# Mutational analysis of an antibody Fv against NADPH-dependent 7-cyano-7-deazaguanine reductase

Target sequence: MEKSKLSDSNHFRELLEVFENPSPTRNFTIQHHCPEFTSVCPKTGQPDYGTIIFTYVPDELCVELKSLKMYLQRFRNEGIFYEAVTNRIMDDFLAVVKPRQATVESRWTPRGGLNSNIIVQYPDVPLG

Starting Fv: VH: QVQLVQSGAEVKKPGASVKVSCKASGYTFTLYAMHWVRQAPGQGLEWMGRIFPNTGRTKYAPRLQDRVTMTRDTSTSTVYMELSSLRSEDTAVYYCARMTPVKQDYWGQGTTVTVSS VL: DVVMTQSPLSLPVTLGQPASISCKSSQSLLQYRIHNELNWFQQRPGQSPRRLIYEASYLDSGVPDRFSGSGSGTDFTLKISRVEAEDVGVYYCMQDLQAPYTFGQGTRLEIK

Here is the predicted structure of the unmutated complex.
């Protein structure tokens, strides 16, 4: 299925660094709150502001926090809808970090009296 | 710039052991796994295993598990691969490689190990 | 172990013409719903291997855009849109879904 025309952003994942999970024989949960996220609204060209929350159970690897910050900052000029960016971030995270399970949630500042939260999970939520 | 420099060629007799070194520079040694891959003359590539340099944890190809040992020295940014009980089919070029899921790979220049009686 | 099978094993090509190499795995390489754990490597004569493509279709940094990868699950293809003299060498697919990581037999590309 041909989806996005964001071929340049396909390389953003290369900014993510990892380090070896220090305790691979225990399942534990890591959560990162990243409150300074911004991207560009594709319809208006104005900045969108939000928080990205990563929640995951590591397998062999943990994400390195400075690189995560740099990775997220690359979206600041990206014209992309909330739904698309949240799914892209999850896909990039899975490709690099390879967790046992993960959730990426984006929480966006209100626009026109509406708040938006987008939640992407691995494993996927079953549809029926 | 990332460089992986391997030790020189070795000639060994069957039953002996060989230890190949791979010195890394130009990146944070402890953040990236180091893999070993070998290539027999005129043949394809065979993955031997990998080591996480920070902890020294290893994973080996099962076919070689009884004979291969990978170690590292973080103070010199060097990984080692030792193969024991050598046979003629172990004649190959041995490569160290920094491979990651999404980042550019880097390979050593290769070390020729010849096993002959 | 996951068996990787390449075809053809020998690929003579005229300069400027396209080339296509097939790789099949003995089991699905899909992980995380859409991620194919399939890589393509090039080994030029007398040199160490270098990766061209990761995750079936992502070009590594510095790789010319005449290279492309496609496929999903068990069937994968590497294409060169216009073969150049510098493309001579052996091409390997490799799976990194599960250890031991395994390579195809290699495809030798030569200019005829």
């Amino acid at each position: 299925m041909e989806k996005s025309k964001l071929s340049d952003s396909n390389h953003f994942r290369e900014l993510l660094e990892v380090f070896e999970n220090p305790s691979p024989t225990r399942n534990f949960t890591i959560q990162h709150h990243c409150p300074e996220f911004t991207s560009v609204c594709p319809k208006t060209g104005q900045p969108d502001y939000g928080t990205i929350i990563f929640t995951y159970v590591p397998d062999e690897l943990c994400v390195e926090l400075k690189s995560l910050k740099m990775y997220l900052q690359r979206f600041r000029n990206e014209g992309i809808f909330y739904e698309a960016v949240t799914n892209r971030i999850m896909d990039d995270f899975l490709a690099v970090v390879k967790p046992r399970q993960a959730t990426v949630e984006s929480r966006w500042t209100p626009r026109g009296g509406l708040n938006s939260n987008i939640i992407v999970q691995y494993p996927d939520v079953p549809l029926g | 710039q990332v460089q992986l420099v391997q030790s020189g060629a070795e000639v060994k007799k069957p039953g002996a052991s060989v230890k190949v070194s791979c010195k890394a520079s130009g990146y944070t040694f402890t953040l990236y796994a180091m893999h070993w891959v070998r290539q027999a003359p005129g043949q394809g590539l065979e993955w031997m295993g990998r080591i996480f340099p920070n902890t020294g944890r290893t994973k080996y190809a099962p076919r070689l598990q009884d004979r291969v040992t990978m170690t590292r020295d973080t103070s010199t940014s060097t990984v080692y691969m030792e193969l024991s009980s050598l046979r003629s089919e172990d004649t190959a070029v041995y490569y160290c490689a920094r491979m990651t899921p999404v980042k550019q790979d880097y390979w050593g220049q290769g070390t020729t190990v010849t096993v002959s009686s | 172990d996951v068996v990787m099978t390449q075809s053809p094993l020998s690929l003579p090509v005229t300069l400027g013409q396209p080339a296509s190499i097939s790789c099949k795995s003995s089991q699905s390489l899909l992980q995380y719903r859409i991620h194919n754990e399939l890589n393509w490597f090039q080994q030029r004569p007398g040199q160490s291997p270098r990766r061209l493509i990761y995750e079936a279709s992502y070009l590594d940094s510095g790789v010319p855009d005449r290279f492309s990868g496609s496929g999903s699950g068990t069937d994968f293809t590497l294409k060169i849109s216009r073969v150049e003299a510098e493309d001579v060498g052996v091409y390997y697919c490799m799976q990194d879904l599960q250890a031991p990581y395994t390579f195809g037999q290699g495809t030798r590309l030569e200019i005829k």

The target is a Planctomycetota NADPH-dependent 7-cyano-7-deazaguanine reductase, or possibly one domain of it. Binder residues are labelled VH or VL, and unlabelled residues belong to the target. Numbering is sequential along each chain and follows no antibody scheme.

The site is largely acidic. In the starting complex, VH CDR-H2 faces target E20 and E60, while CDR-H3 reaches R13, E14, E17, V96 and K98. VL CDR-L1 covers the helical residues D91, L94 and A95 and extends to K98, P99, Y122 and D124, and CDR-L2 meets R13. All structures and effects on binding are computed rather than measured, so they may be mistaken.

## 1. VL H35→F

VL H35→F in CDR-L1 ranks lower than the starting design, which remains the parent, meaning the best design so far. Both rings rest against target D91, L94 and A95, but phenylalanine cannot make histidine's hydrogen bond to the D91 backbone. Hydrogen bonds from VL Y54 to target E14 and from VL Y58 to target R13 also disappear, so the cost may extend beyond the mutated position.

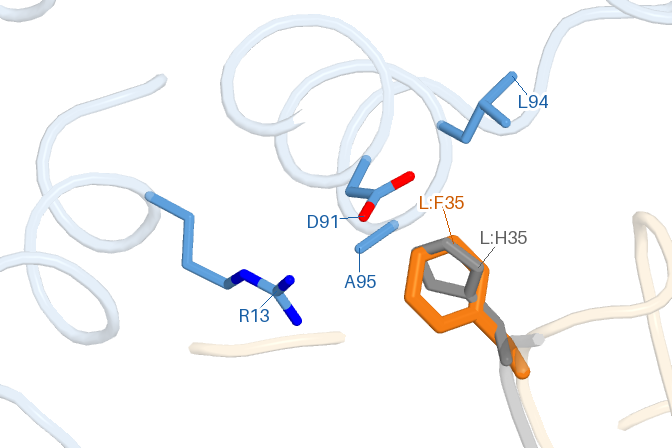
VL H35→F is shown with the old side chain in gray, the new one in orange and target R13, D91, L94 and A95 in blue. Only one of the repeated predictions is pictured each time, with dashes for its possible hydrogen bonds; the description keeps to bonds found in a majority of the models.

## 2. VH D105→Q

VH D105→Q in CDR-H3 is predicted to be harmless but brings no gain, and it is not kept. Neither side chain has a lasting contact with the target, which may explain why removing the charge matters little. VH V102 picks up a contact with target A95 without evident benefit.

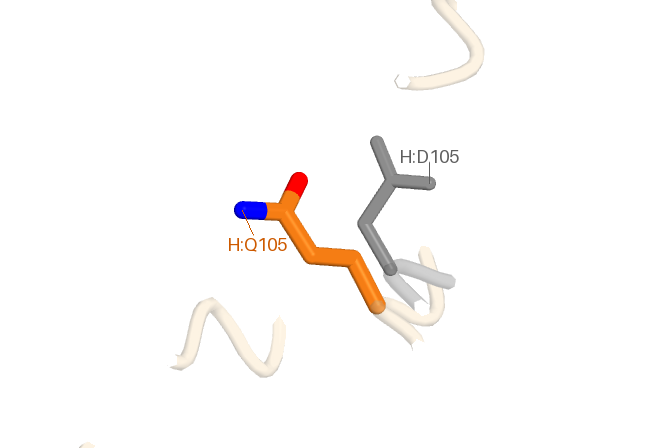
VH D105→Q is shown with no target residue near enough to draw.

## 3. VL Y32→F

With VL Y32→F in CDR-L1, predicted affinity is about the same, and the parent stays. Removing the hydroxyl eliminates hydrogen bonds to the backbone of target K98 and P99, while the ring still lies against L94, K98, P99 and Y122. The aromatic surface therefore appears to supply most of this residue's contribution.

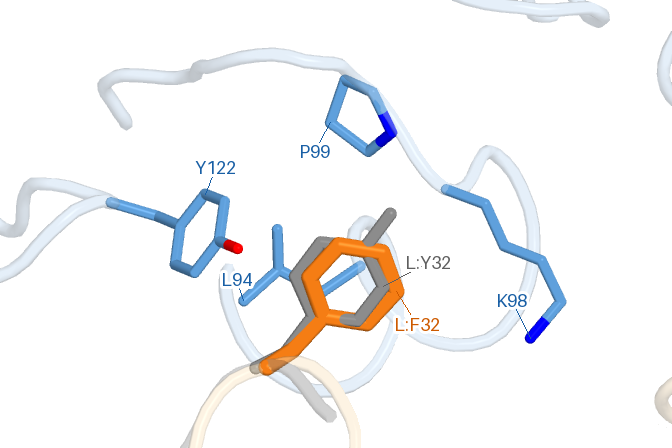
VL Y32→F is shown beside target L94, K98, P99 and Y122.

## 4. VH T55→R

The candidate carrying VH T55→R in CDR-H2 ranks level with the parent and is set aside. Threonine touches target E20 and hydrogen-bonds to it. Arginine lies along E20 and P22 but forms neither that bond nor a salt bridge. Nearby, VH F52 gains contact with target E60 and VH R57 bonds to the P22 backbone, so gains and losses may cancel.

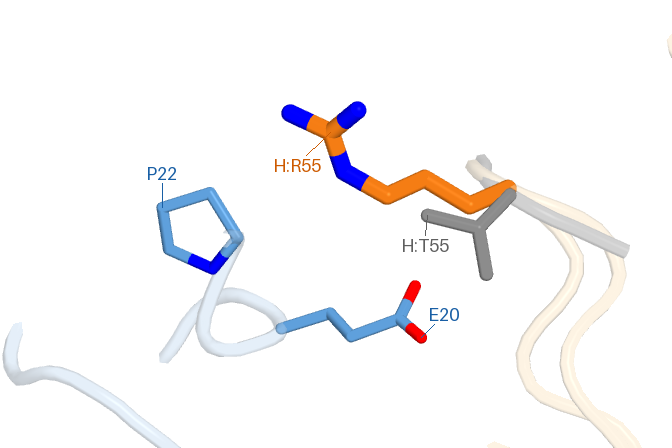
VH T55→R appears with target E20 and P22.

## 5. VL Y58→P

VL Y58→P in CDR-L2 is computed to be strongly unfavorable and is discarded. The parent's tyrosine leans against target R13 and hydrogen-bonds to it. The mutant cannot be placed reliably on the target, so its contacts are unknown. Proline lacks the aromatic ring and hydroxyl and also constrains the backbone, and any of these changes could be responsible.

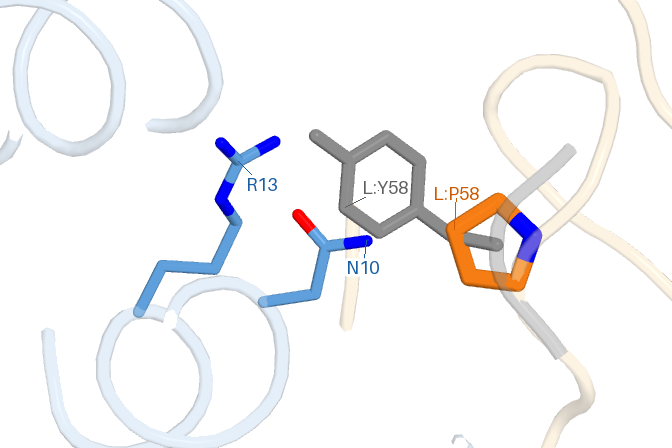
VL Y58→P is drawn with target N10 and R13.

## 6. VH T55→S

VH T55→S in CDR-H2 ranks higher and becomes the parent. Serine keeps the hydrogen bond to target E20 while giving up threonine's close packing against it, and VH F52 now reaches target E60. Arginine at this position also brought the E60 contact, but lost the hydrogen bond. The advantage may thus lie in preserving that bond with less bulk.

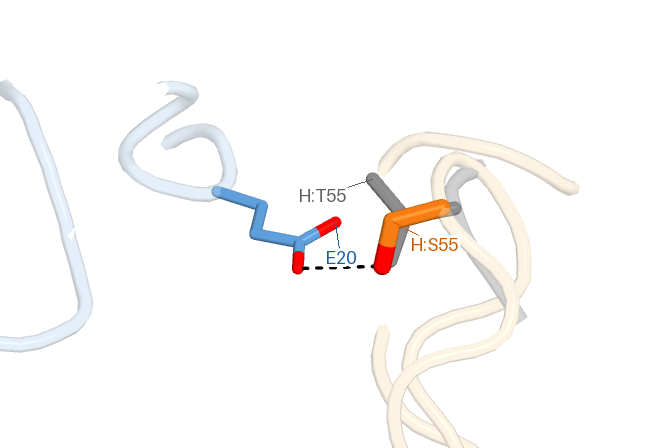
VH T55→S is shown next to target E20.

## 7. VH P101→D

VH P101→D in CDR-H3 makes the Fv less likely to bind, by the model, and is not adopted. Aspartate retains proline's contact with target K98 and adds a salt bridge to it, while VL H35 loses contact with target L94. Because K98 already pairs with VL E37, another carboxylate may gain too little to repay the cost of shedding its water.

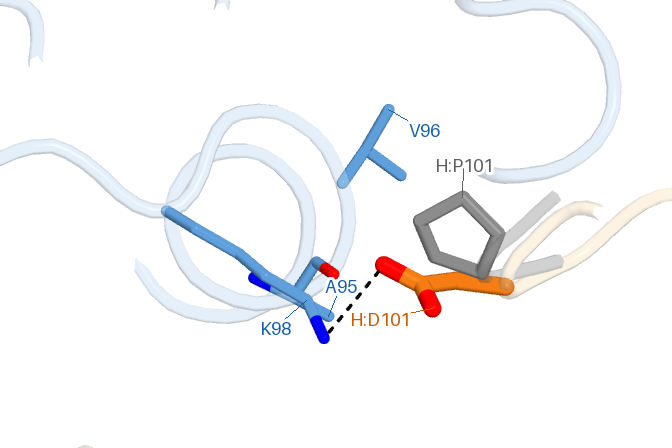
VH P101→D appears alongside target A95, V96 and K98.

## 8. VH F52→T

Predicted affinity is lower with VH F52→T in CDR-H2, so the parent is retained. Phenylalanine spans target E20, E60 and L61, whereas the smaller threonine reaches only E20. Salt bridges from VH K59 to target E60 and from VL R33 to target D124 are lost, as is the contact of VL H35 with target L94, although VL I34 settles against target D91. Changes in both chains suggest that the ring helps to orient the whole Fv.

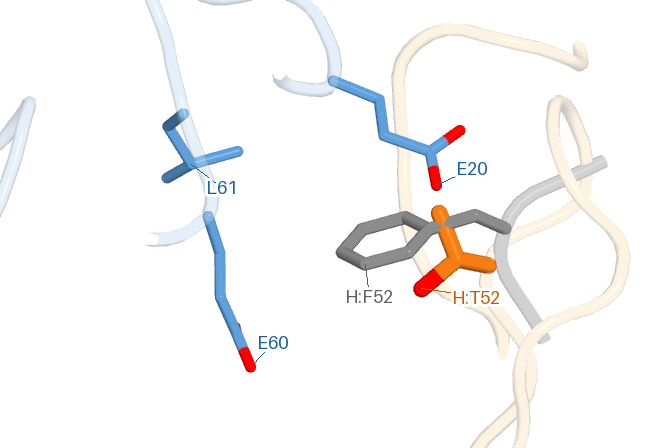
VH F52→T is shown with target E20, E60 and L61.

## 9. VH V102→N and VL Y32→K

Combining VH V102→N in CDR-H3 with VL Y32→K in CDR-L1 is predicted to be very harmful, and neither is kept. Asparagine exchanges valine's packing against target R13 and V96 for a hydrogen bond to the L16 backbone. Lysine still touches target L94 and Y122 and bonds to the latter, but loses all of tyrosine's interactions with K98 and P99. Both mutations replace a packing surface with a more polar group, a plausible cause, though their shares cannot be separated.

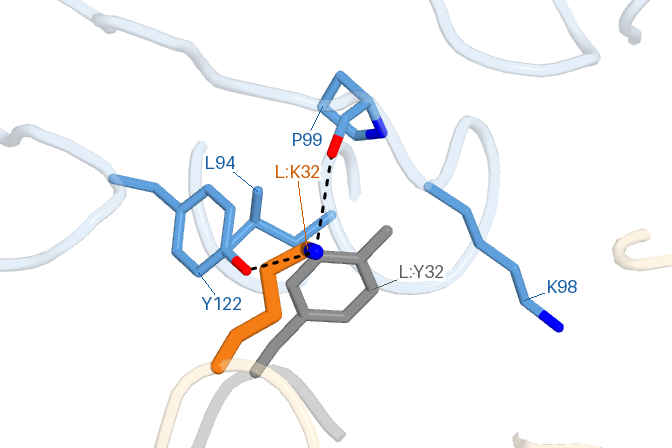
VL Y32→K is drawn with target L94, K98, P99 and Y122.

## 10. VH F52→L and VH R57→I

The CDR-H2 pair VH F52→L and VH R57→I ranks far lower and is dropped. In the parent, phenylalanine covers target E20, E60 and L61, and arginine forms a salt bridge with E20 while lying against P24. No dependable binding arrangement emerges for the candidate. Loss of the ring, the positive charge or both may weaken this loop's modelled hold on the acidic patch.

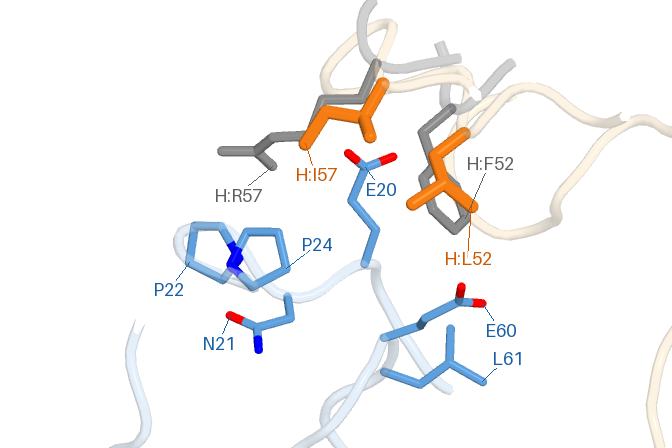
VH F52→L and VH R57→I are shown with target E20, N21, P22, P24, E60 and L61.

## 11. VH R50→K

VH R50→K in CDR-H2 is computed to be neutral, leaving the parent in place. Lysine forms a salt bridge with target E60 just as arginine does. This position seems to be served by a positive charge on either side chain.

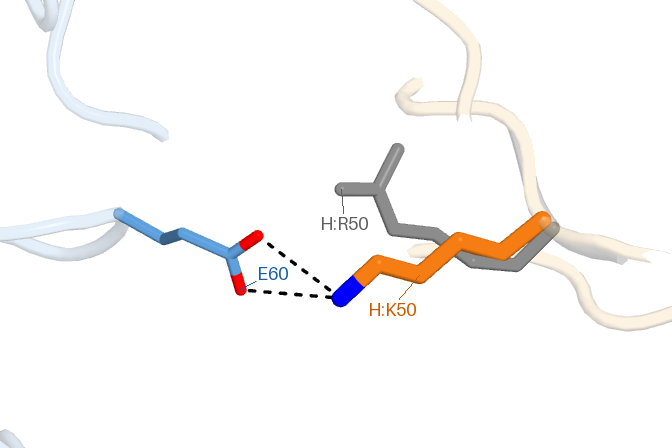
VH R50→K is shown beside target E60.

## 12. VL I34→R

With VL I34→R in CDR-L1, predicted affinity is higher, and the mutation joins VH T55→S in the new parent. Isoleucine only grazes target D91, whereas arginine forms a salt bridge with it. The likely benefit is that a marginal hydrophobic contact becomes a complementary charge pair without displacing other interactions.

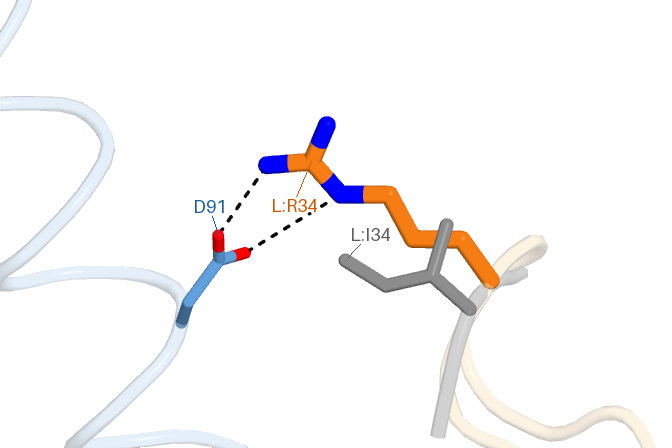
VL I34→R appears with target D91.

## 13. VL Q31→E and VL H35→F

Together, VL Q31→E and VL H35→F in CDR-L1 make binding much less likely, by the model, and the parent stands. Glutamate turns glutamine's faint contact with target K98 into a salt bridge. Phenylalanine stays against target D91 and L94 but loses the D91 backbone bond and the A95 contact, and VL Y32 no longer rests on target P99.

VL H35→F was unfavorable alone on an earlier parent, and candidate 7 also added an acid at K98 and ranked lower. Both mutations may therefore contribute, but VL Q31→E is not tested alone.

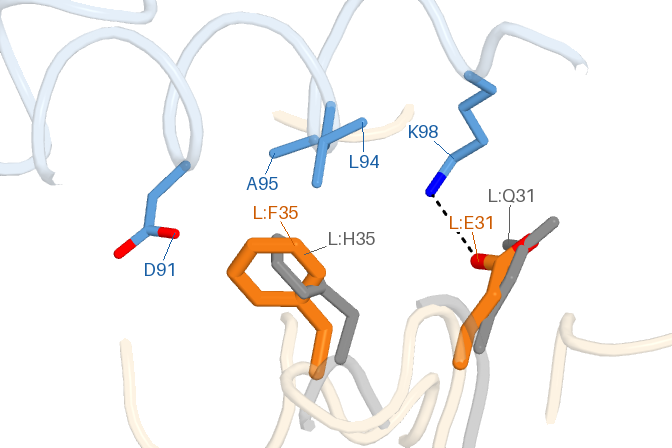
VL Q31→E and VL H35→F are drawn with target D91, L94, A95 and K98.

## 14. VH L31→M and VL R33→G

Pairing VH L31→M in CDR-H1 with VL R33→G in CDR-L1 is predicted to be helpful, and both pass into the parent. Leucine skims target V18 and F19, and methionine makes similarly light contact with E17, V18 and E64. Glycine gives up arginine's packing and salt bridge with target D124, and VL H35 loses its bond to the D91 backbone. These contacts do not explain the gain, and neither mutation can be credited separately.

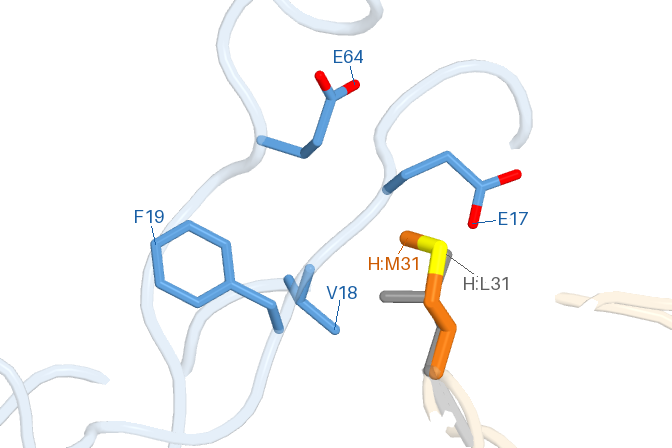
VH L31→M is shown with target E17, V18, F19 and E64.

## 15. VH P101→S

VH P101→S in CDR-H3 leaves predicted affinity essentially unchanged and is not carried forward. Proline's contact with target K98 gives way to a serine hydrogen bond with the A95 backbone. Proline thus appears replaceable, which suggests that the penalty in candidate 7 comes from aspartate itself.

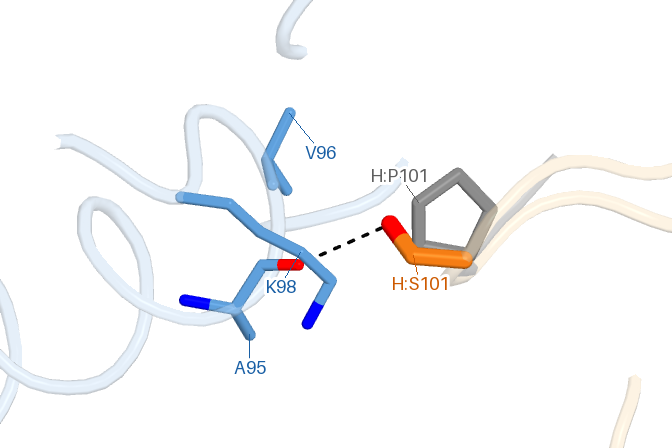
VH P101→S appears beside target A95, V96 and K98.

## Final design

The best design overall is: VH: QVQLVQSGAEVKKPGASVKVSCKASGYTFTMYAMHWVRQAPGQGLEWMGRIFPNSGRTKYAPRLQDRVTMTRDTSTSTVYMELSSLRSEDTAVYYCARMTPVKQDYWGQGTTVTVSS VL: DVVMTQSPLSLPVTLGQPASISCKSSQSLLQYGRHNELNWFQQRPGQSPRRLIYEASYLDSGVPDRFSGSGSGTDFTLKISRVEAEDVGVYYCMQDLQAPYTFGQGTRLEIK

It carries VH L31→M, VH T55→S, VL R33→G and VL I34→R. It ranks far higher than the starting Fv, and its interface is predicted with moderate confidence.

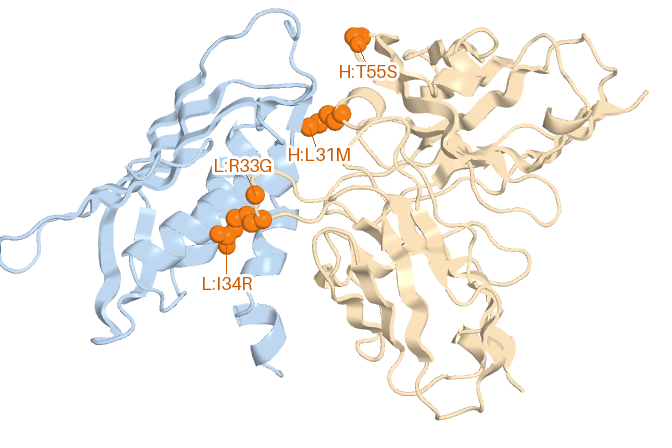
The whole final complex is shown with the target in pale blue, the binder in pale orange and side chains that differ from the start as orange spheres.

## What this target wants from a binder

The predictions favor positive side chains opposite the target's acids. VL R34 pairs with D91, VH R57 with E20, VH K103 with E17, and VH R50 and VH K59 with E60. The clearest evidence is for VL R34, and lysine serves equally well at VH 50. Target R13 and K98 are met by VL E55 and VL E37, respectively, though neither pairing is tested by mutation.

Among these charges, the predictions favor aromatic rings at VH 52 against target E20, E60 and L61, at VL 32 against L94, K98 and Y122, and at VL 58 against R13. Histidine is preferred to phenylalanine at VL 35, even though its backbone bond is absent from the final design. A small hydrogen-bonding residue suits VH 55, and VH 101 accepts proline or serine. Support for a nonpolar residue at VH 102, and for VH M31 with VL G33, comes only from paired mutations.

The predictions argue against threonine at VH 52, proline at VL 58, joint removal of the ring and charge at VH 52 and VH 57, and polar replacements at VH 102 and VL 32 together. Further acids directed at target K98 also look unpromising, since both candidates that add one rank lower despite forming a salt bridge.